How does the starting design sit on its target? It is an 81-residue minibinder made of helices, and it is set against a 4Fe-4S ferredoxin-type domain-containing protein from Chloroflexota, a member of a family whose cysteines hold iron-sulfur clusters. All the structures here are modelled, so anything said about binding is a prediction, not a measurement.

Target sequence: MPAVNDRRYVTKNPYHFGKPIVDIDLCNACGICWIGCPDGAISKFDDYIVIDYENCRGCGVCVQQCARNVIKLVQEDE

Starting design: SRVEELHPRFMKASAKIFKKYGLLEAWNEMAAAVLKAMKKNDVALYRDSAEDKLEAVRDQIDEEDYDRLMDLLEELVAAAS

Where do the two proteins meet? The binder's helices 1 and 2 lie across target strands and loops. On helix 1, H7 hydrogen-bonds to the target's Y48, M11 rests against the same tyrosine, and K12, K16 and K19 form salt bridges with the target's D47, D25 and D23/D25. On helix 2, W27 covers the target's I24, while N28 sits among I21, V22 and Y53, with hydrogen bonds to Y53 and to the backbone of V22. Binder residues E25 and E29 pair with the target's K19, K36 pairs with E54, and A31, L35 and M38 cover the greasy patch of F45 and V50. This is the first parent sequence, against which the first variant is compared.

What happens when the tryptophan over the target's I24 becomes arginine, W27R? Predicted affinity decreases sharply, and the parent sequence stays as it is. Arginine still touches I24, though binder L35 loses its contact with the target's S43. R27 finds no acidic partner in this model, and an unpaired charge beside a greasy residue may be costly, but the contacts alone hardly explain so large a drop.

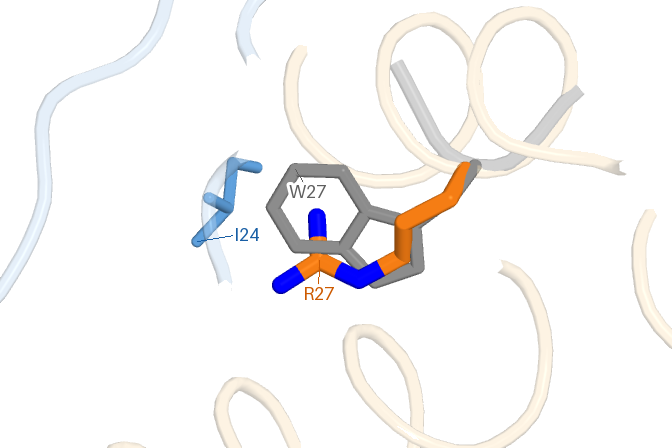
Close-up of W27R, with the old side chain in gray, the new one in orange and the target's I24 in blue. Here and below, any dashes link polar atoms that lie close in one sampled model; the discussion ignores those that don't recur across predictions.

What does K40R do near the end of helix 2? It is predicted to be neutral, and the parent sequence is kept. Neither lysine nor arginine has a steady contact with the target, and both carry a positive charge, so little changes.

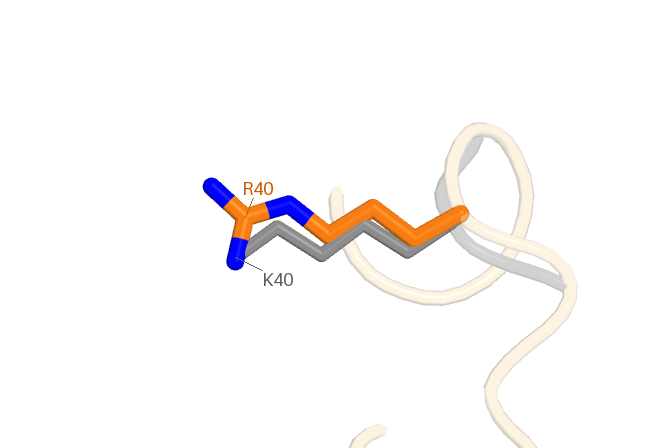
Close-up of K40R, with no target residue close enough to be drawn.

What if a tyrosine on helix 3 loses its hydroxyl, Y46F? The predicted effect is positive, and the edit is carried forward. Position 46 has no steady target contact before or after, so the interface does not explain the gain. Phenylalanine is less polar than tyrosine and may suit the binder's own fold better, but that is only a guess.

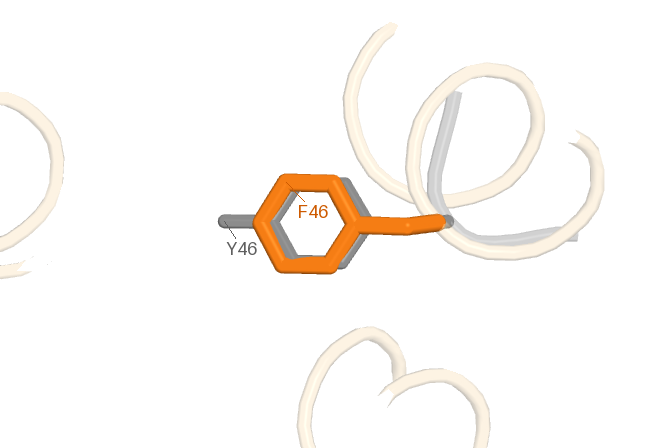
Close-up of Y46F, with no target residue close enough to be drawn.

With F46 in the parent sequence, what does W27R do? The modelled interface deteriorates, and the edit is dropped. As before, R27 touches the target's I24 without gaining a salt bridge. Binder L35 trades its contact with the target's S43 for one with D52. An arginine lacking an acidic partner remains a plausible reason.

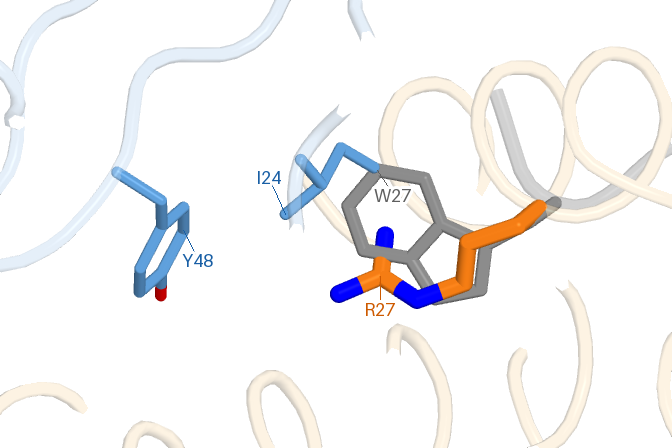
Close-up of W27R in the F46 background, with the target's I24 and Y48 drawn.

And if the same tryptophan becomes a small serine, W27S? Predicted binding is stronger, and S27 joins the parent sequence. Serine only grazes the target's I24, where tryptophan covered it. Meanwhile binder K12 gains hydrogen bonds to the backbone of the target's I24, D25 and C27, although K16 loses its salt bridge with D25 and A32 its contact with Y53. Removing the bulky ring may give K12 room to settle closer.

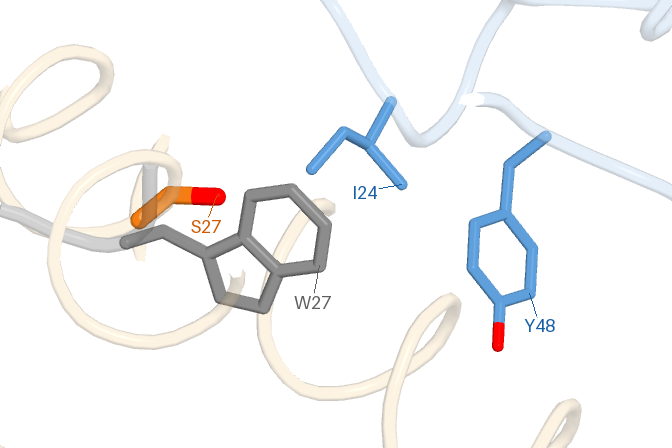
Close-up of W27S, with the target's I24 and Y48 drawn.

How does a three-part change on helix 2 fare, S27T + E29K + L35Y? Predicted affinity decreases, and none of the three is kept. T27 rests more firmly on the target's I24, and Y35 keeps the contacts of L35 with S43, F45 and V50 while adding a hydrogen bond to S43. K29, however, gives up the salt bridge that E29 made with the target's K19. Placing positive beside positive may be the cost, but the edits came together and cannot be separated.

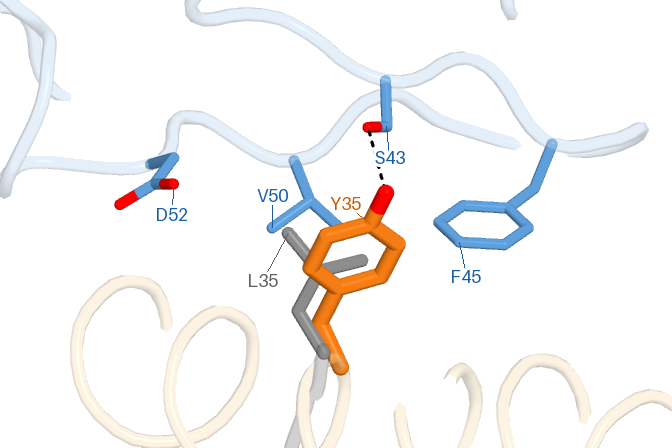
Close-up of L35Y, with the target's S43, F45, V50 and D52 drawn.

What does an acid do near the start of helix 1, P8E? It is predicted to be deleterious, so P8 stays. Proline only brushes the target's D47 and Y48. Glutamate reaches further, touching F45, D46 and Y48 and hydrogen-bonding to the backbone of D46, but its negative charge now lies close to D46 and D47. Repulsion may be part of the cost, though the loss of proline itself could matter too.

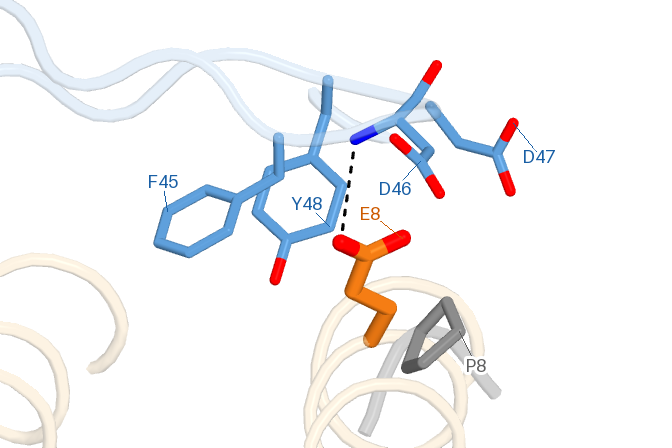
Close-up of P8E, with the target's F45, D46, D47 and Y48 drawn.

Can a larger greasy residue improve the middle of helix 2, A31L? By itself, the edit makes predicted binding weaker, and A31 is retained. Leucine adds contacts with the target's I24 and Y48 to the one alanine had with V50. In exchange, K12 loses its hydrogen bonds to the backbone of the target's D25, C27 and D47. The added greasy contact may not repay that loss.

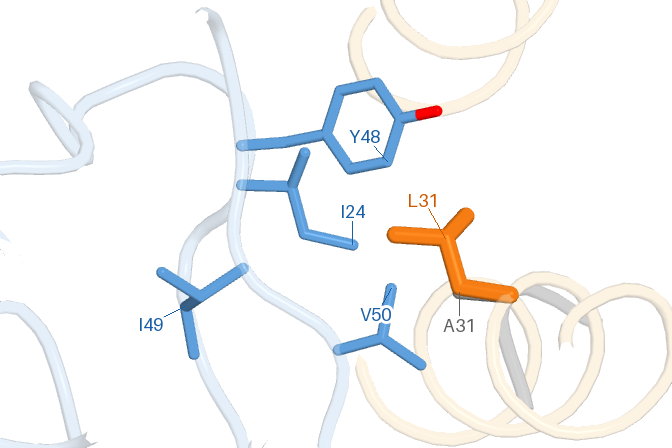
Close-up of A31L, with the target's I24, Y48, I49 and V50 drawn.

What about an edit far from the target, A79E on helix 4? The predicted effect is negative, and the parent sequence does not change. Position 79 has no steady target contact with either residue, and binder K16 even regains its salt bridge with the target's D25. The contacts do not account for this result.

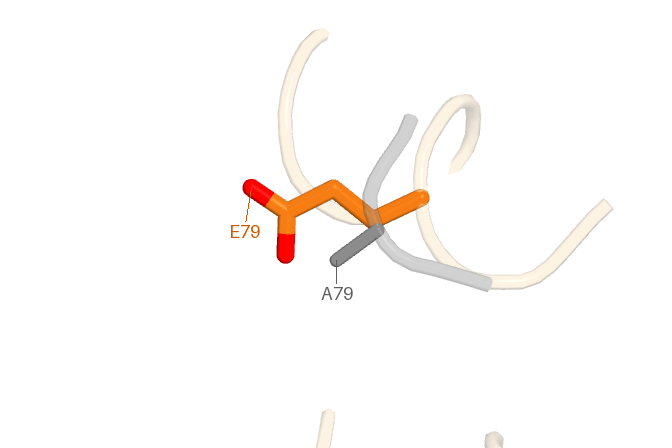
Close-up of A79E, with no target residue close enough to be drawn.

What follows from K16T + S27T + K36L? The modelled interface deteriorates, and the set is rejected. T16 hydrogen-bonds to the target's D25, which K16 had only rested against, and T27 grazes I24 much as S27 did. L36 has no steady contact, whereas K36 had a salt bridge with the target's E54. Losing that charge pair may hurt, but the variant does not isolate it.

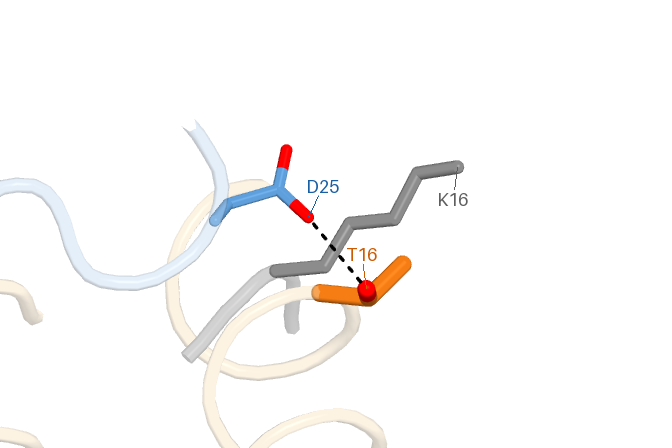
Close-up of K16T, with the target's D25 drawn.

What if three contact residues change at once, M11F + E25I + N28R? Predicted binding is far weaker, and the parent sequence stands. The model no longer places the binder reliably, so the new side chains have no contacts to read. At stake were M11 against the target's Y48, E25 paired with K19, and N28 with its hydrogen bonds. Losing the charge of E25 and the compact amide of N28 may both contribute.

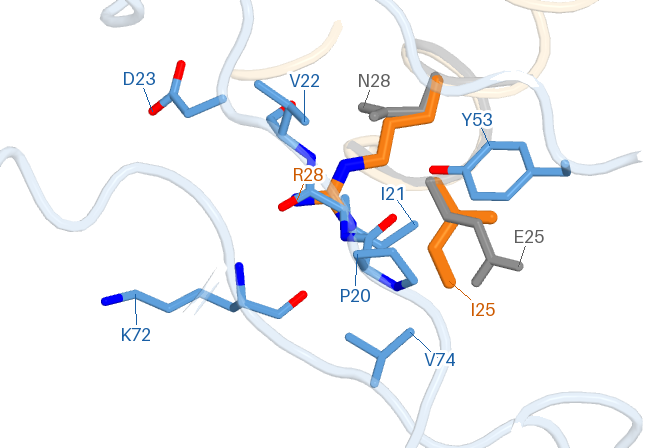
N28R and E25I laid onto the earlier design's pose, with the target's P20, I21, V22, D23, Y53, K72 and V74 drawn.

And K12S + A31P + K39S? This variant is predicted to be strongly deleterious, and it is discarded. Again the binder has no dependable placement. K12 had hydrogen-bonded to the backbone of the target's I24, D25, C27 and D47, and K39 to the side of S43. Proline disrupts helices, so A31P in the middle of helix 2 is a likely contributor, though not a proven one.

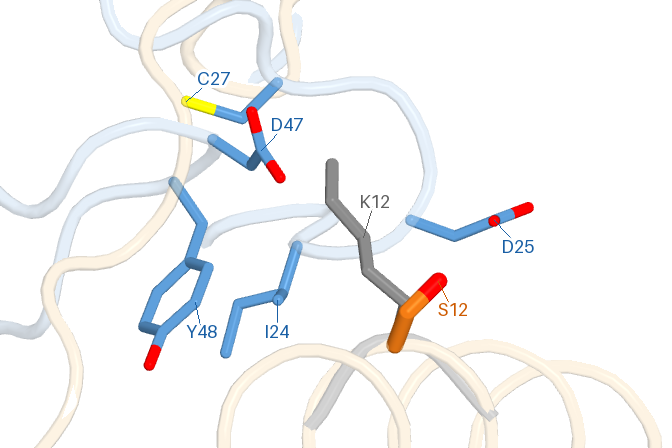
K12S laid onto the earlier design's pose, with the target's I24, D25, C27, D47 and Y48 drawn.

What does a gentler change at position 39 do, K39R? Predicted affinity is essentially unchanged, and K39 remains. Arginine keeps the hydrogen bond to the target's S43 and adds a salt bridge with D52. The positive charge is preserved, and the extra pairing seems to bring no net benefit.

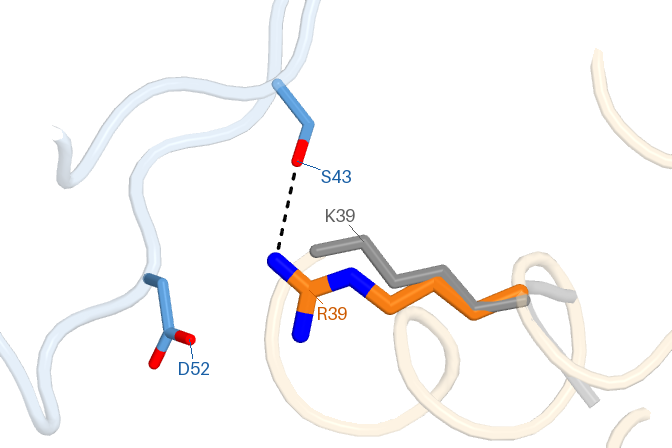
Close-up of K39R, with the target's S43 and D52 drawn.

How does the parent sequence take K19E + L24F + N28G? Predicted affinity decreases drastically, and all three edits are left behind. The model gives no reliable placement. Binder K19 had formed salt bridges with the target's D23 and D25, so K19E sets acid against acid, while N28G removes the side chain that made two hydrogen bonds. Either could plausibly contribute, but their shares are unknown.

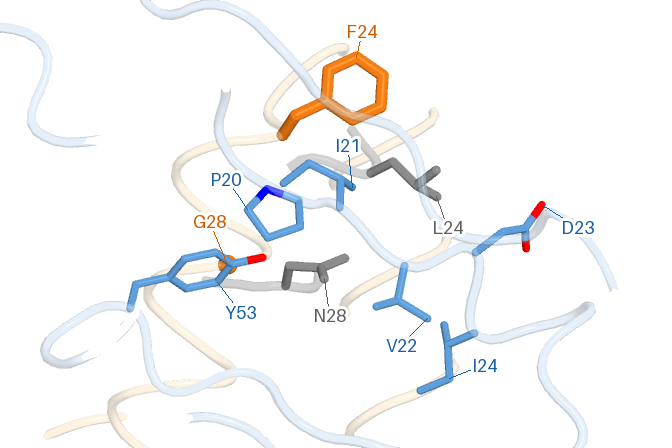
Close-up of N28G and L24F, with the target's P20, I21, V22, D23, I24 and Y53 drawn.

What if position 8 takes a positive charge, P8R? It is predicted to be deleterious, and proline is kept. R8 forms a salt bridge with the target's D47, yet the result is still worse. Since acid and base both fail here, charge alone cannot explain the position; proline's stiffness may be worth keeping.

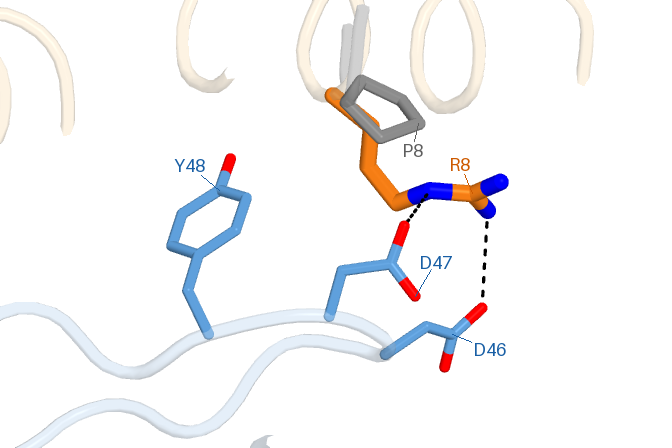
Close-up of P8R, with the target's D46, D47 and Y48 drawn.

What does N28V reveal on its own? Predicted binding is weaker, and N28 stays. Valine still touches the target's I21, V22 and Y53, but the hydrogen bonds to Y53 and to the backbone of V22 are gone. Greasy contact probably does not replace those polar links.

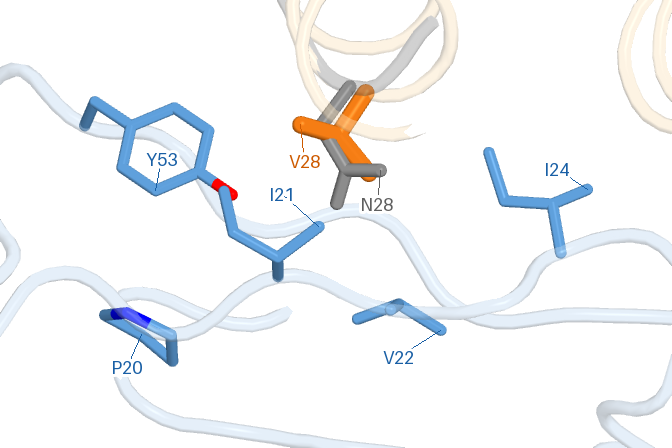
Close-up of N28V, with the target's P20, I21, V22, I24 and Y53 drawn.

What if A31 becomes a long, charged residue, A31K? The predicted effect is negative, and alanine is retained. Lysine reaches the target's I24 as well as V50, but both are greasy, and neither offers its charge a partner. That mismatch is a plausible reason.

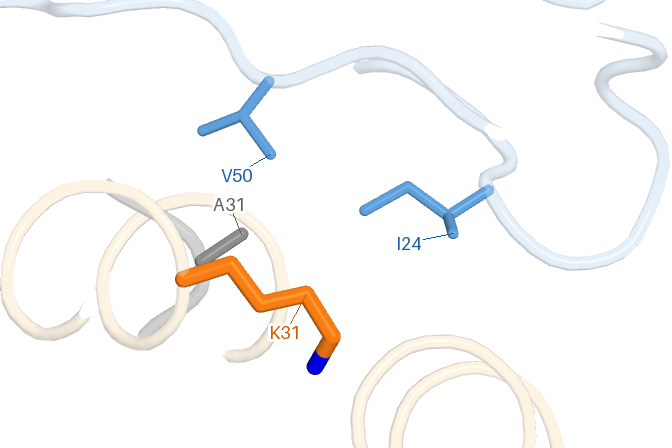
Close-up of A31K, with the target's I24 and V50 drawn.

What does S27R + A31L + M38I do as a set? The modelled interface improves, and all three edits enter the parent sequence. R27 touches the target's I24 and now forms a salt bridge with D25, L31 spans I24, Y48 and V50, and I38 keeps the contact with F45. K12 loses backbone hydrogen bonds to I24, D25 and C27. The new charge pair and greasy cover may compensate together, but no single edit can claim the gain.

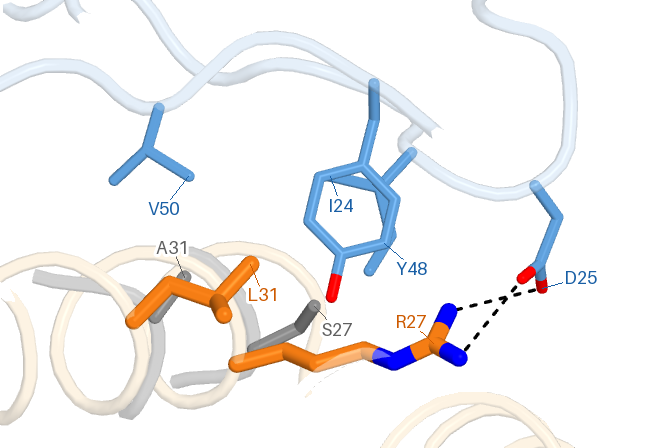
Close-up of A31L and S27R, with the target's I24, D25, Y48 and V50 drawn.

Which design is best overall? It is this last one, which differs from the start by W27R + A31L + M38I + Y46F, and its predicted affinity is far higher than that of the starting design.

Final design: SRVEELHPRFMKASAKIFKKYGLLEARNEMLAAVLKAIKKNDVALFRDSAEDKLEAVRDQIDEEDYDRLMDLLEELVAAAS

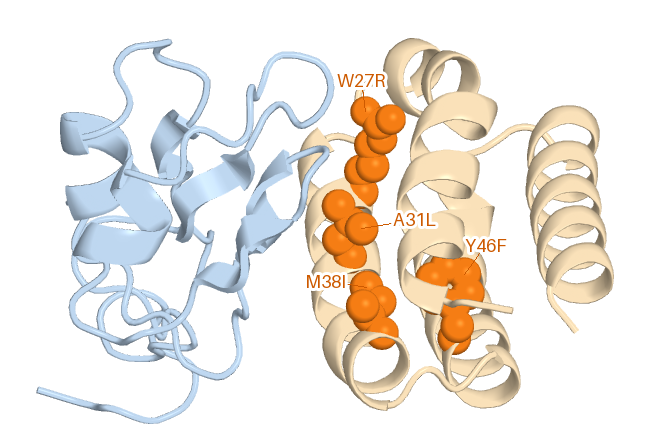
The whole final complex, with the target in pale blue, the binder in pale orange and the side chains that differ from the start as orange spheres.

What, then, does this target want from a binder? The predictions favor a greasy stripe on helix 2, with L31, L35 and I38 over the target's I24, Y48, F45 and V50, and M11 on helix 1 adding to it. Leucine at 31 needs the right company: alone it is unfavorable, but alongside R27 and I38 it belongs to the best set. Lysine there is unfavorable.

Position 28 wants asparagine, whose amide can hydrogen-bond to the target's Y53 and the backbone of V22; valine alone is worse. Position 27 depends on its surroundings. Serine is favored over tryptophan, and arginine appears only in a winning set when it pairs with the target's D25. Acids at 25 and 29 suit the target's K19, although their replacements were tested only in groups. H7 serves the target's Y48, and proline at 8 is favored over either charge.

What should be avoided? The predictions count against charges without partners on the greasy patch, and they advise caution with acids near the target's D46 and D47, bases facing its K19, and proline within helix 2. Extra contacts are no guarantee of a gain, and edits such as Y46F and A79E show that positions away from the target can also shift the prediction.